Designing a minibinder against a GntR family transcriptional regulator

The target is a GntR family transcriptional regulator from Planctomycetota.

Target sequence: MYLHLDHQSGEPIYRQIVEQIKFKIACGQLVPADRLPSIRELAGQLKVNPRTVVQAYDELQSGGLVVCKQGQGVFITDNHGAMPAGLRRKAIEDLIKRTLAETSRLGADVSEVRRIFEEVAKEMGAGK

Starting binder sequence: GDDDDDDDDSEEGRRFDRLLLAAFDLWENGAPREEALEIAEQMPEDQRERFLAFQRRFYGADDQ

Backbone model:
């Protein structure tokens, strides 16, 4: 599993893992019944302490996004009800906020970003 | 004093991580919980209680 960890962001690494897994669920890269890497595998892939991965998986289970099955591993749950819609909305909101922060650094105001967004959206949505 | 923290590469922290991995390997392989509990006995006492709390959550709500 490929995650982009920023050790200099000030945000705890376990939180970054949680949020990026939530994003993958919201965008359909991780679907119900998908198996997450083992504690050993993910810690090795990300070069983080195993306890950090344990904390991340515990957080995901507490949020109802995964189920831990002894003898099998950690799996994406298939019983969210309306939660997948709320998770997707929050992921979209976070992307928009980050985009507005970055475009502000480029000197764009919200009106300009909105106009460009509509143009890009037409190109991508129309397949053109 | 020793400033042993889970985020550093201290000998104690590395030992904790090795024991933690061994316990979760047992969990993933379907070993009886008792084997993981025996590994937890090798941990520092404050880390042991935190570890056991995590382990219980991975085994489900079977709090005995």
């Amino acid at each position: 599993m490929y995650l982009h960890l920023d050790h200099q962001s000030g945000e705890p690494i376990y939180r970054q893992i949680v949020e990026q897994i939530k994003f993958k669920i919201a965008c359909g890269q991780l679907v119900p019944a998908d198996r997450l890497p083992s504690i050993r595998e993910l810690a090795g892939q990300l070069k983080v302490n195993p306890r950090t991965v344990v904390q991340a998986y515990d957080e995901l289970q507490s949020g109802g996004l995964v189920v831990c099955k002894q003898g099998q591993g950690v799996f994406i749950t298939d019983n969210h009800g309306a939660m997948p819609a709320g998770l997707r909305r929050k992921a979209i909101e976070d992307l928009i906020k980050r985009t507005l922060a970055e475009t502000s650094r480029l000197g764009a105001d919200v009106s300009e970003v909105r106009r460009i967004f509509e143009e890009v959206a037409k190109e991508m949505g129309a397949g053109k | 004093g020793d400033d042993d923290d889970d985020d550093d590469d201290s000998e104690e922290g590395r030992r904790f991580d090795r024991l933690l991995l061994a316990a979760f390997d047992l969990w993933e392989n379907g070993a009886p919980r008792e084997e993981a509990l025996e590994i937890a006995e090798q941990m520092p006492e404050d880390q042991r209680e935190r570890f056991l709390a995590f382990q219980r959550r991975f085994y489900g709500a079977d709090d005995q």

All structures and outcomes here come from computational predictions of the interface, not from measurements.

1. Problem: The starting binder is the incumbent, the best design so far. What does D6N do in its N-terminal loop? Solution: Predicted binding is about the same, so the incumbent stays. Asp6 makes a backbone hydrogen bond to target Asn49, whereas Asn6 only grazes Asn49 and its surroundings. That bond seems to contribute little.

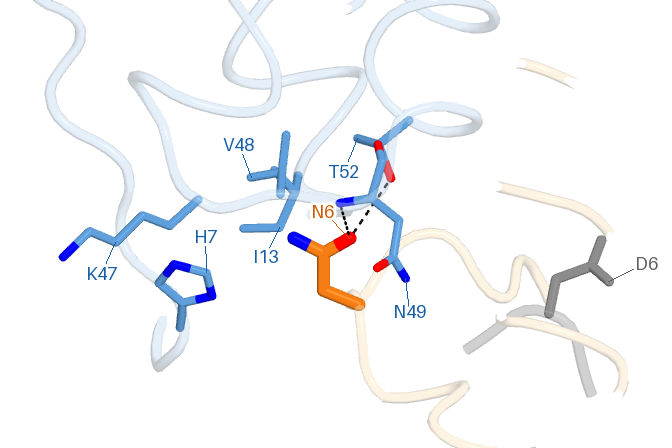
D6N near target Ile13, Asn49 and Thr52, with the old binder overlaid on the new pose, the old side chain gray, the new one orange and target residues blue. Dashes in these pictures mark polar contacts in a single prediction; the text follows the consensus of the predictions, so the two can differ.

2. Problem: How does D25N, in helix 1, compare with the incumbent? Solution: It is expected to be a much weaker binder and is dropped. Asp25 forms a salt bridge with target Arg40, which Asn25 hardly contacts. Asparagine is similar in size but neutral, so the lost charge is the likely cause.

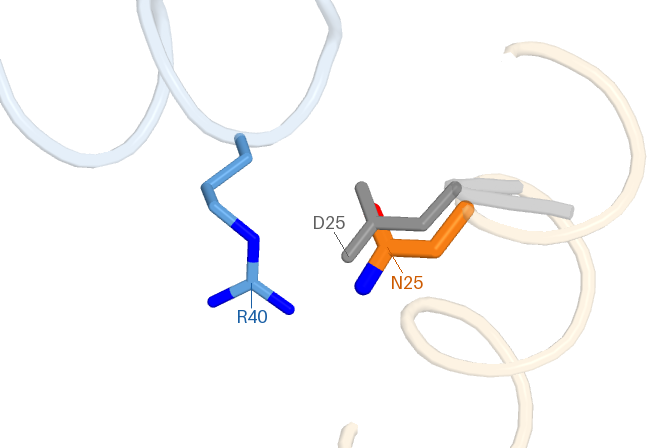
D25N beside target Arg40.

3. Problem: What follows from N29T in helix 1? Solution: The design should bind about as well, and the incumbent stands. Both side chains merely brush target Gly71, suggesting a position at the edge of the interface.

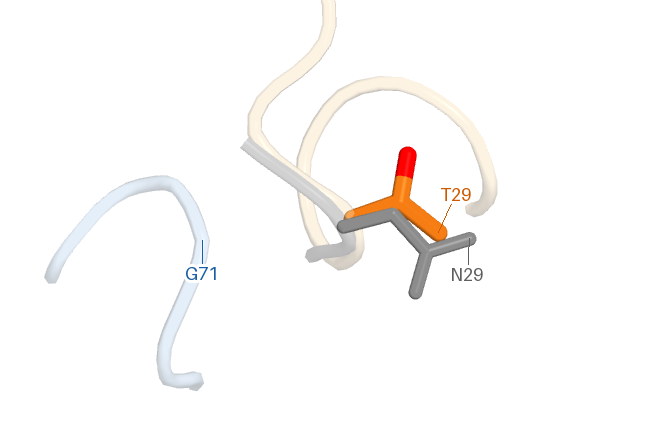
N29T beside target Gly71.

4. Problem: E28I replaces an acid in helix 1 with a branched hydrocarbon. What happens? Solution: A far weaker binder is expected, so Glu28 stays. The glutamate rests against target Ser38, while the variant cannot be placed reliably on the target. Isoleucine may be a poor partner for this polar patch.

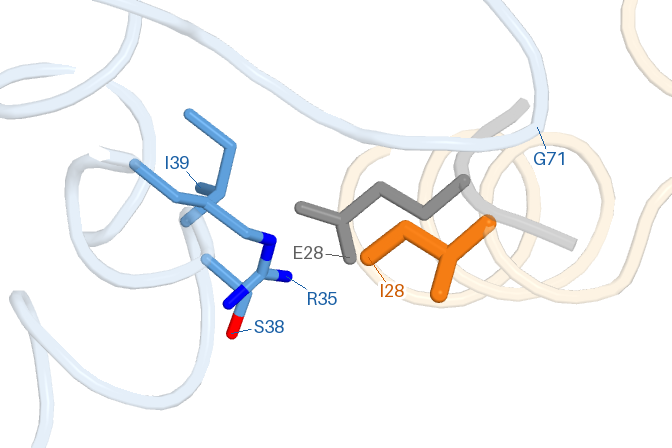
E28I overlaid on the earlier design's pose, near target Arg35, Ser38 and Ile39.

5. Problem: How does R57K, in helix 3, fare? Solution: No real change in binding is predicted, and it is not adopted. Lys57 keeps arginine's packing against target Asp58 and its backbone hydrogen bond to target Gln61. It loses the salt bridge to Asp58 and a hydrogen bond to target Ser62, which therefore appear dispensable.

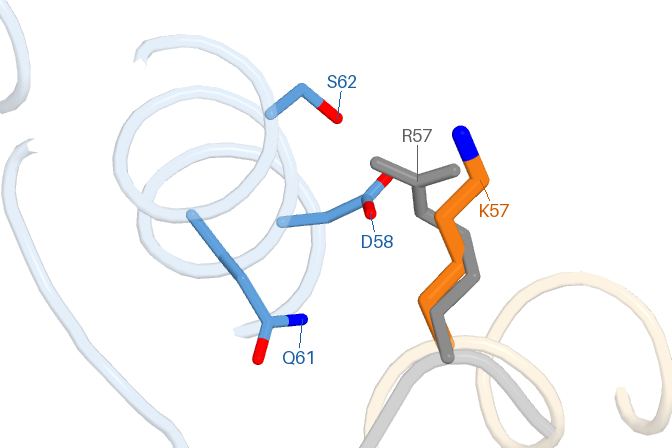
R57K with target Asp58, Gln61 and Ser62.

6. Problem: D6E lengthens an acidic side chain in the loop. What is the result? Solution: This is expected to be a comparable binder, leaving the incumbent in place. Glu6 gives up the backbone hydrogen bond to target Asn49 and only skims that residue and target Arg51, at no apparent cost.

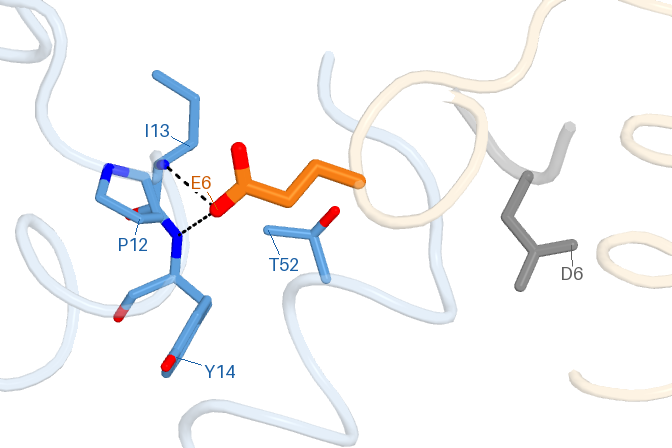
D6E near target Pro12, Ile13 and Tyr14, with the old binder overlaid on the new pose.

7. Problem: What does W27H do in helix 1? Solution: The design is expected to be a much weaker binder and is set aside. Trp27 lies against target Cys68, Lys69, Gln70, Gly73 and Val74, and its backbone hydrogen-bonds to that of target Gly71. With histidine, no dependable binding arrangement emerges. The smaller, more polar ring probably cannot cover the same surface.

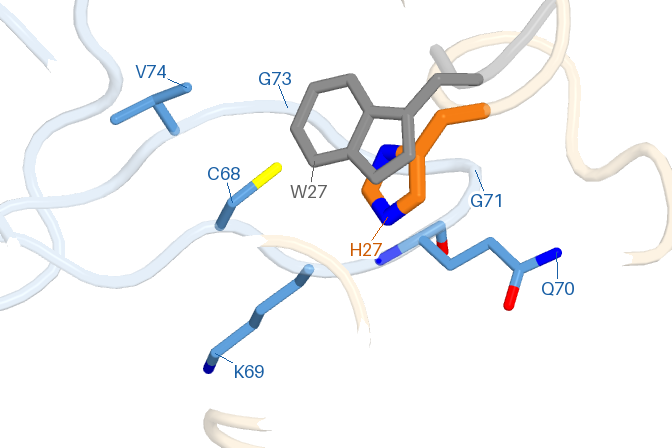
W27H with target Cys68, Gln70, Gly71 and Val74.

8. Problem: L20F exchanges one hydrophobic residue for another in helix 1. How does it compare? Solution: Predicted binding falls sharply, so Leu20 remains. Leucine nestles against target Pro50, Arg51 and Val54, but the variant's placement is uncertain. A rigid ring may be too bulky for this space.

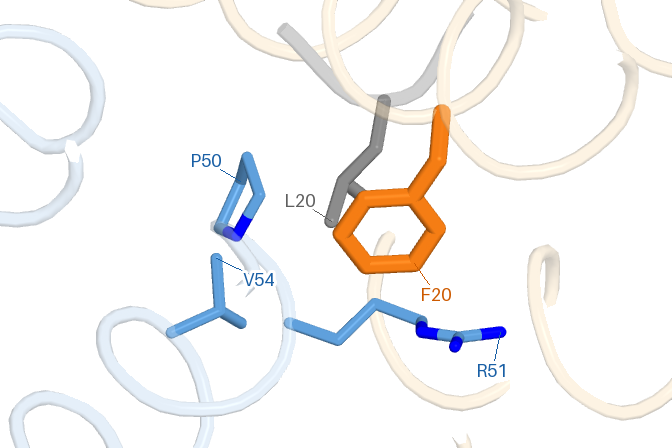
L20F with target Pro50, Arg51 and Val54.

9. Problem: What comes of adding a charged side chain to helix 1 with G13E? Solution: A binder of similar strength is expected, and Gly13 is retained. Glycine's backbone hydrogen bond to target Arg51 gives way to packing and a salt bridge with the same residue. Elsewhere, binder Phe58 loses its contact with target Asp58, so gains and losses may cancel.

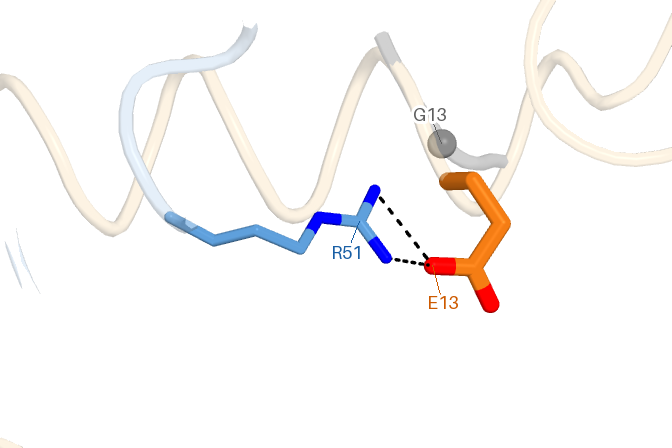
G13E beside target Arg51.

10. Problem: E28K reverses a charge in helix 1. What is the outcome? Solution: It is expected to be a far weaker binder than the incumbent and is discarded. Where Glu28 sits against target Ser38, the lysine variant has no convincing fit. Repulsion from nearby target Arg35 is possible, though the isoleucine result suggests that losing glutamate is itself costly.

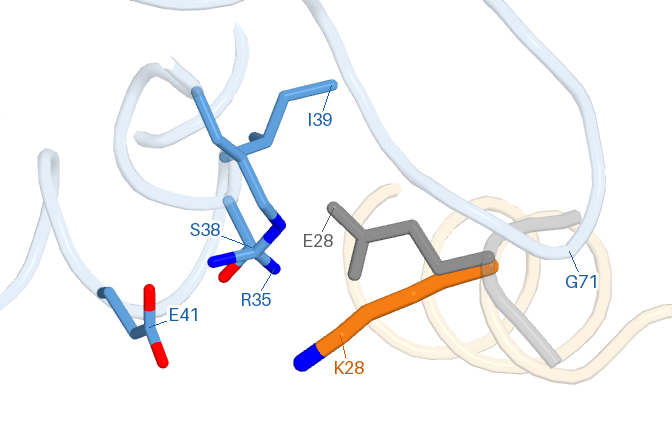
E28K with target Arg35, Ser38 and Glu41.

11. Problem: How does the design respond to D25V? Solution: Much weaker binding is predicted, and Asp25 stays. Valine cannot form the salt bridge to target Arg40, and the complex is no longer modelled with confidence. Together with D25N, this points to a need for negative charge here.

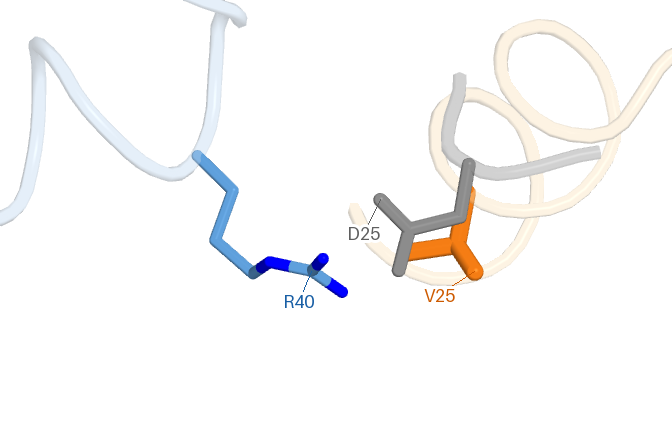
D25V beside target Arg40.

12. Problem: D6S puts a small polar residue in the loop. What follows? Solution: Expected binding holds level, and the incumbent is unchanged. Unlike Asp6, with its backbone bond to target Asn49, Ser6 makes no lasting contact with the target. Neither charge nor length seems important at this position.

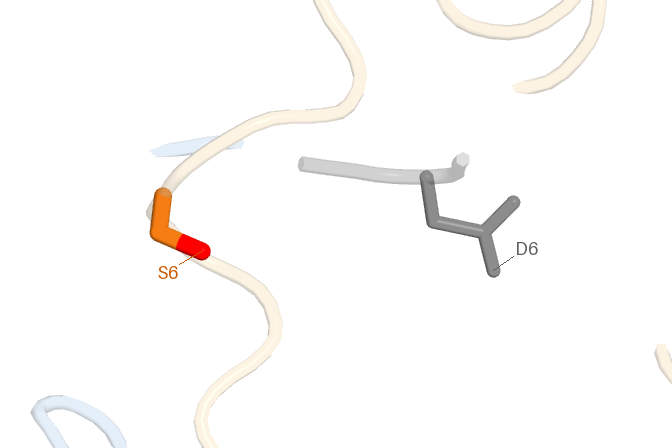
D6S with the old binder overlaid on the new pose and no target residue close enough to draw.

13. Problem: What is the effect of W27T? Solution: The mutation is expected to give a much weaker binder and is not kept. Tryptophan's broad contact with the target stretch from Cys68 to Val74 is replaced by an unresolved binding mode. As with histidine, the likely problem is too little side chain to span that surface.

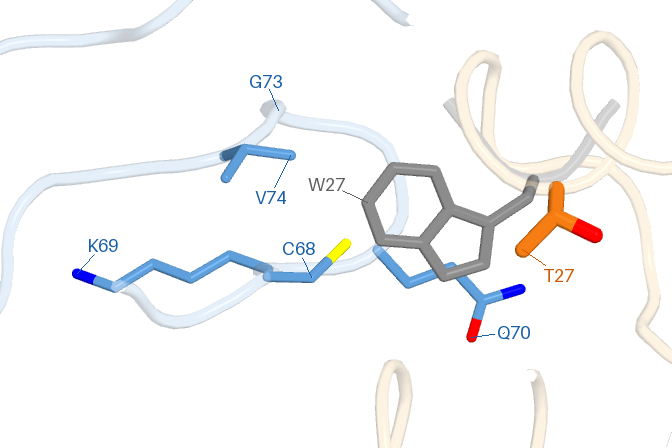
W27T with target Cys68, Lys69, Gln70, Gly73 and Val74.

14. Problem: How does E28L compare with the incumbent? Solution: A far weaker binder is predicted, so the incumbent remains. No trustworthy arrangement replaces the one with Glu28 against target Ser38. Leucine and lysine both suit helices, so the shared loss of the carboxylate explains the results here better than helix disruption does.

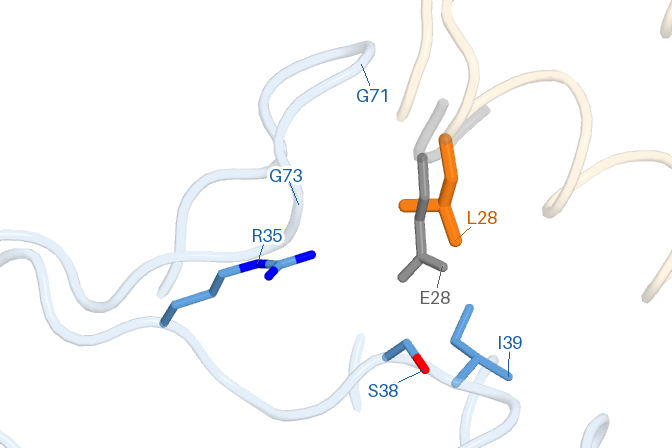
E28L with target Arg35, Ser38 and Ile39.

15. Problem: R57S shortens a side chain in helix 3 and removes its charge. What happens? Solution: This design is expected to be a stronger binder and becomes the incumbent. Ser57 hydrogen-bonds to target Asp58 in place of the salt bridge, keeps the backbone bond to target Gln61 and loses the bond to target Ser62. Binder Phe54 gains contact with target Arg51, while binder Leu20 and Phe58 lose contact with target Val54 and Asp58, respectively. These mixed changes do not clearly explain the gain.

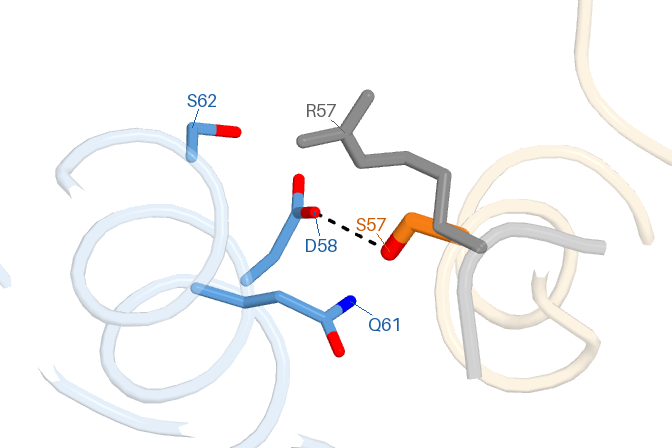
R57S with target Asp58, Gln61 and Ser62.

16. Problem: With Ser57 in place, what does D6E do? Solution: The design is expected to bind about as strongly as the incumbent, so Asp6 stays. Both acids make a backbone hydrogen bond to target Asn49. Asp6 leans on target Ile13, whereas Glu6 bonds to its backbone and lies against target Pro12. Binder Glu28 also gains a salt bridge to target Arg35, without evident net benefit.

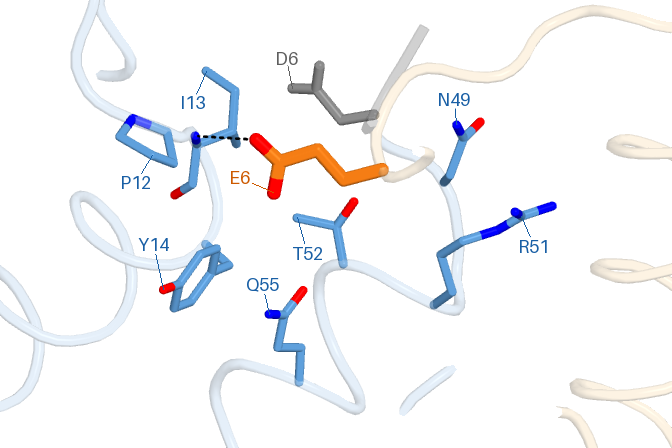
D6E with target Pro12, Ile13 and Asn49.

17. Problem: F54W enlarges an aromatic residue in helix 3. How does it fare? Solution: A stronger binder is expected, and this becomes the incumbent. Trp54 keeps phenylalanine's contacts with target Arg51 and Val54 and also reaches target Gln55 and Asp58. Binder Asp17 gains a hydrogen bond to the Arg51 backbone, and binder Leu20 regains packing against target Pro50 and Val54. The larger ring plausibly fills out the interface along this target helix.

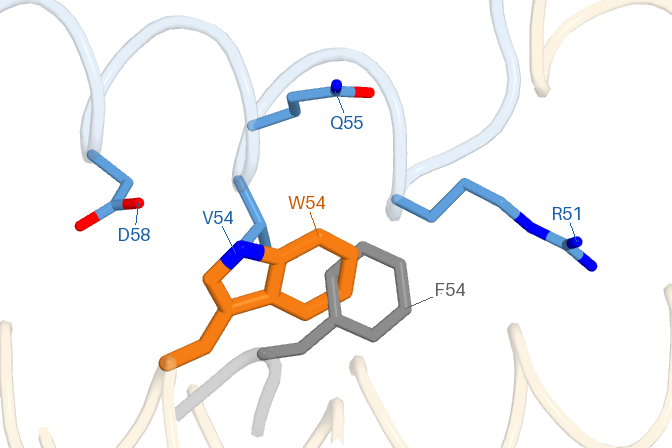
F54W with target Arg51, Val54, Gln55 and Asp58.

18. Problem: With Trp54 present, what does the reversion S57R do? Solution: Predicted binding is essentially unchanged, and Ser57 is kept. Arginine trades serine's hydrogen bonds to target Asp58 and Gln61 for packing and a salt bridge with Asp58, while the backbone bond to Gln61 persists. Serine's earlier advantage may depend on the neighbouring residue at binder position 54.

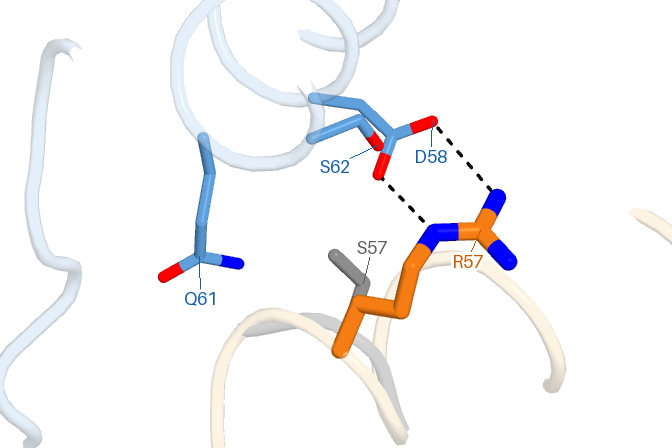
S57R with target Asp58, Gln61 and Ser62.

The best design overall is F54W/R57S. It is expected to be a much stronger binder than the start, and its interface is predicted with confidence.

Final binder sequence: GDDDDDDDDSEEGRRFDRLLLAAFDLWENGAPREEALEIAEQMPEDQRERFLAWQRSFYGADDQ

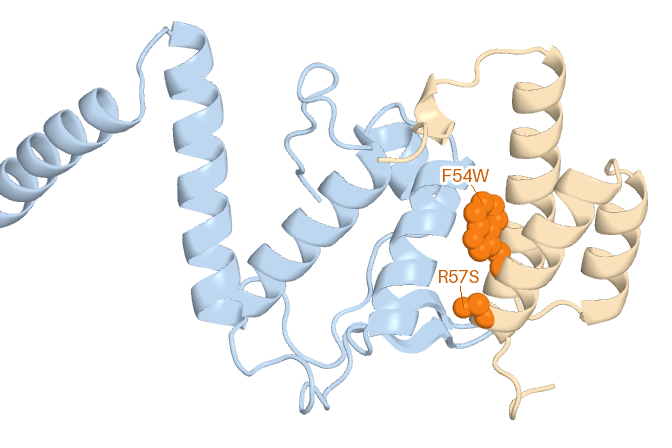
The final complex, with the target pale blue, the binder pale orange and the F54W/R57S side chains as orange spheres.

Against this target, the predictions favor an interface carried largely by binder helix 1. They call for leucine at 20 against target Pro50, Arg51 and Val54, aspartate at 25 for target Arg40, tryptophan at 27 across the target's Cys68 to Val74 stretch, and glutamate at 28 beside target Ser38 and Arg35. Binder Phe16 and Asp17 engage target Arg51, and binder Leu21, Phe24 and Phe58 add hydrophobic packing around target Ile39, though none of these was varied.

In helix 3, the predictions favor tryptophan over phenylalanine at 54. Serine suits 57, although arginine does about as well once Trp54 is present. Binder positions 6, 13 and 29 tolerate the mutations tried without benefiting from them. The changes to avoid, on these predictions, are removing the acid at 25 or 28, shrinking Trp27 and enlarging Leu20 to phenylalanine.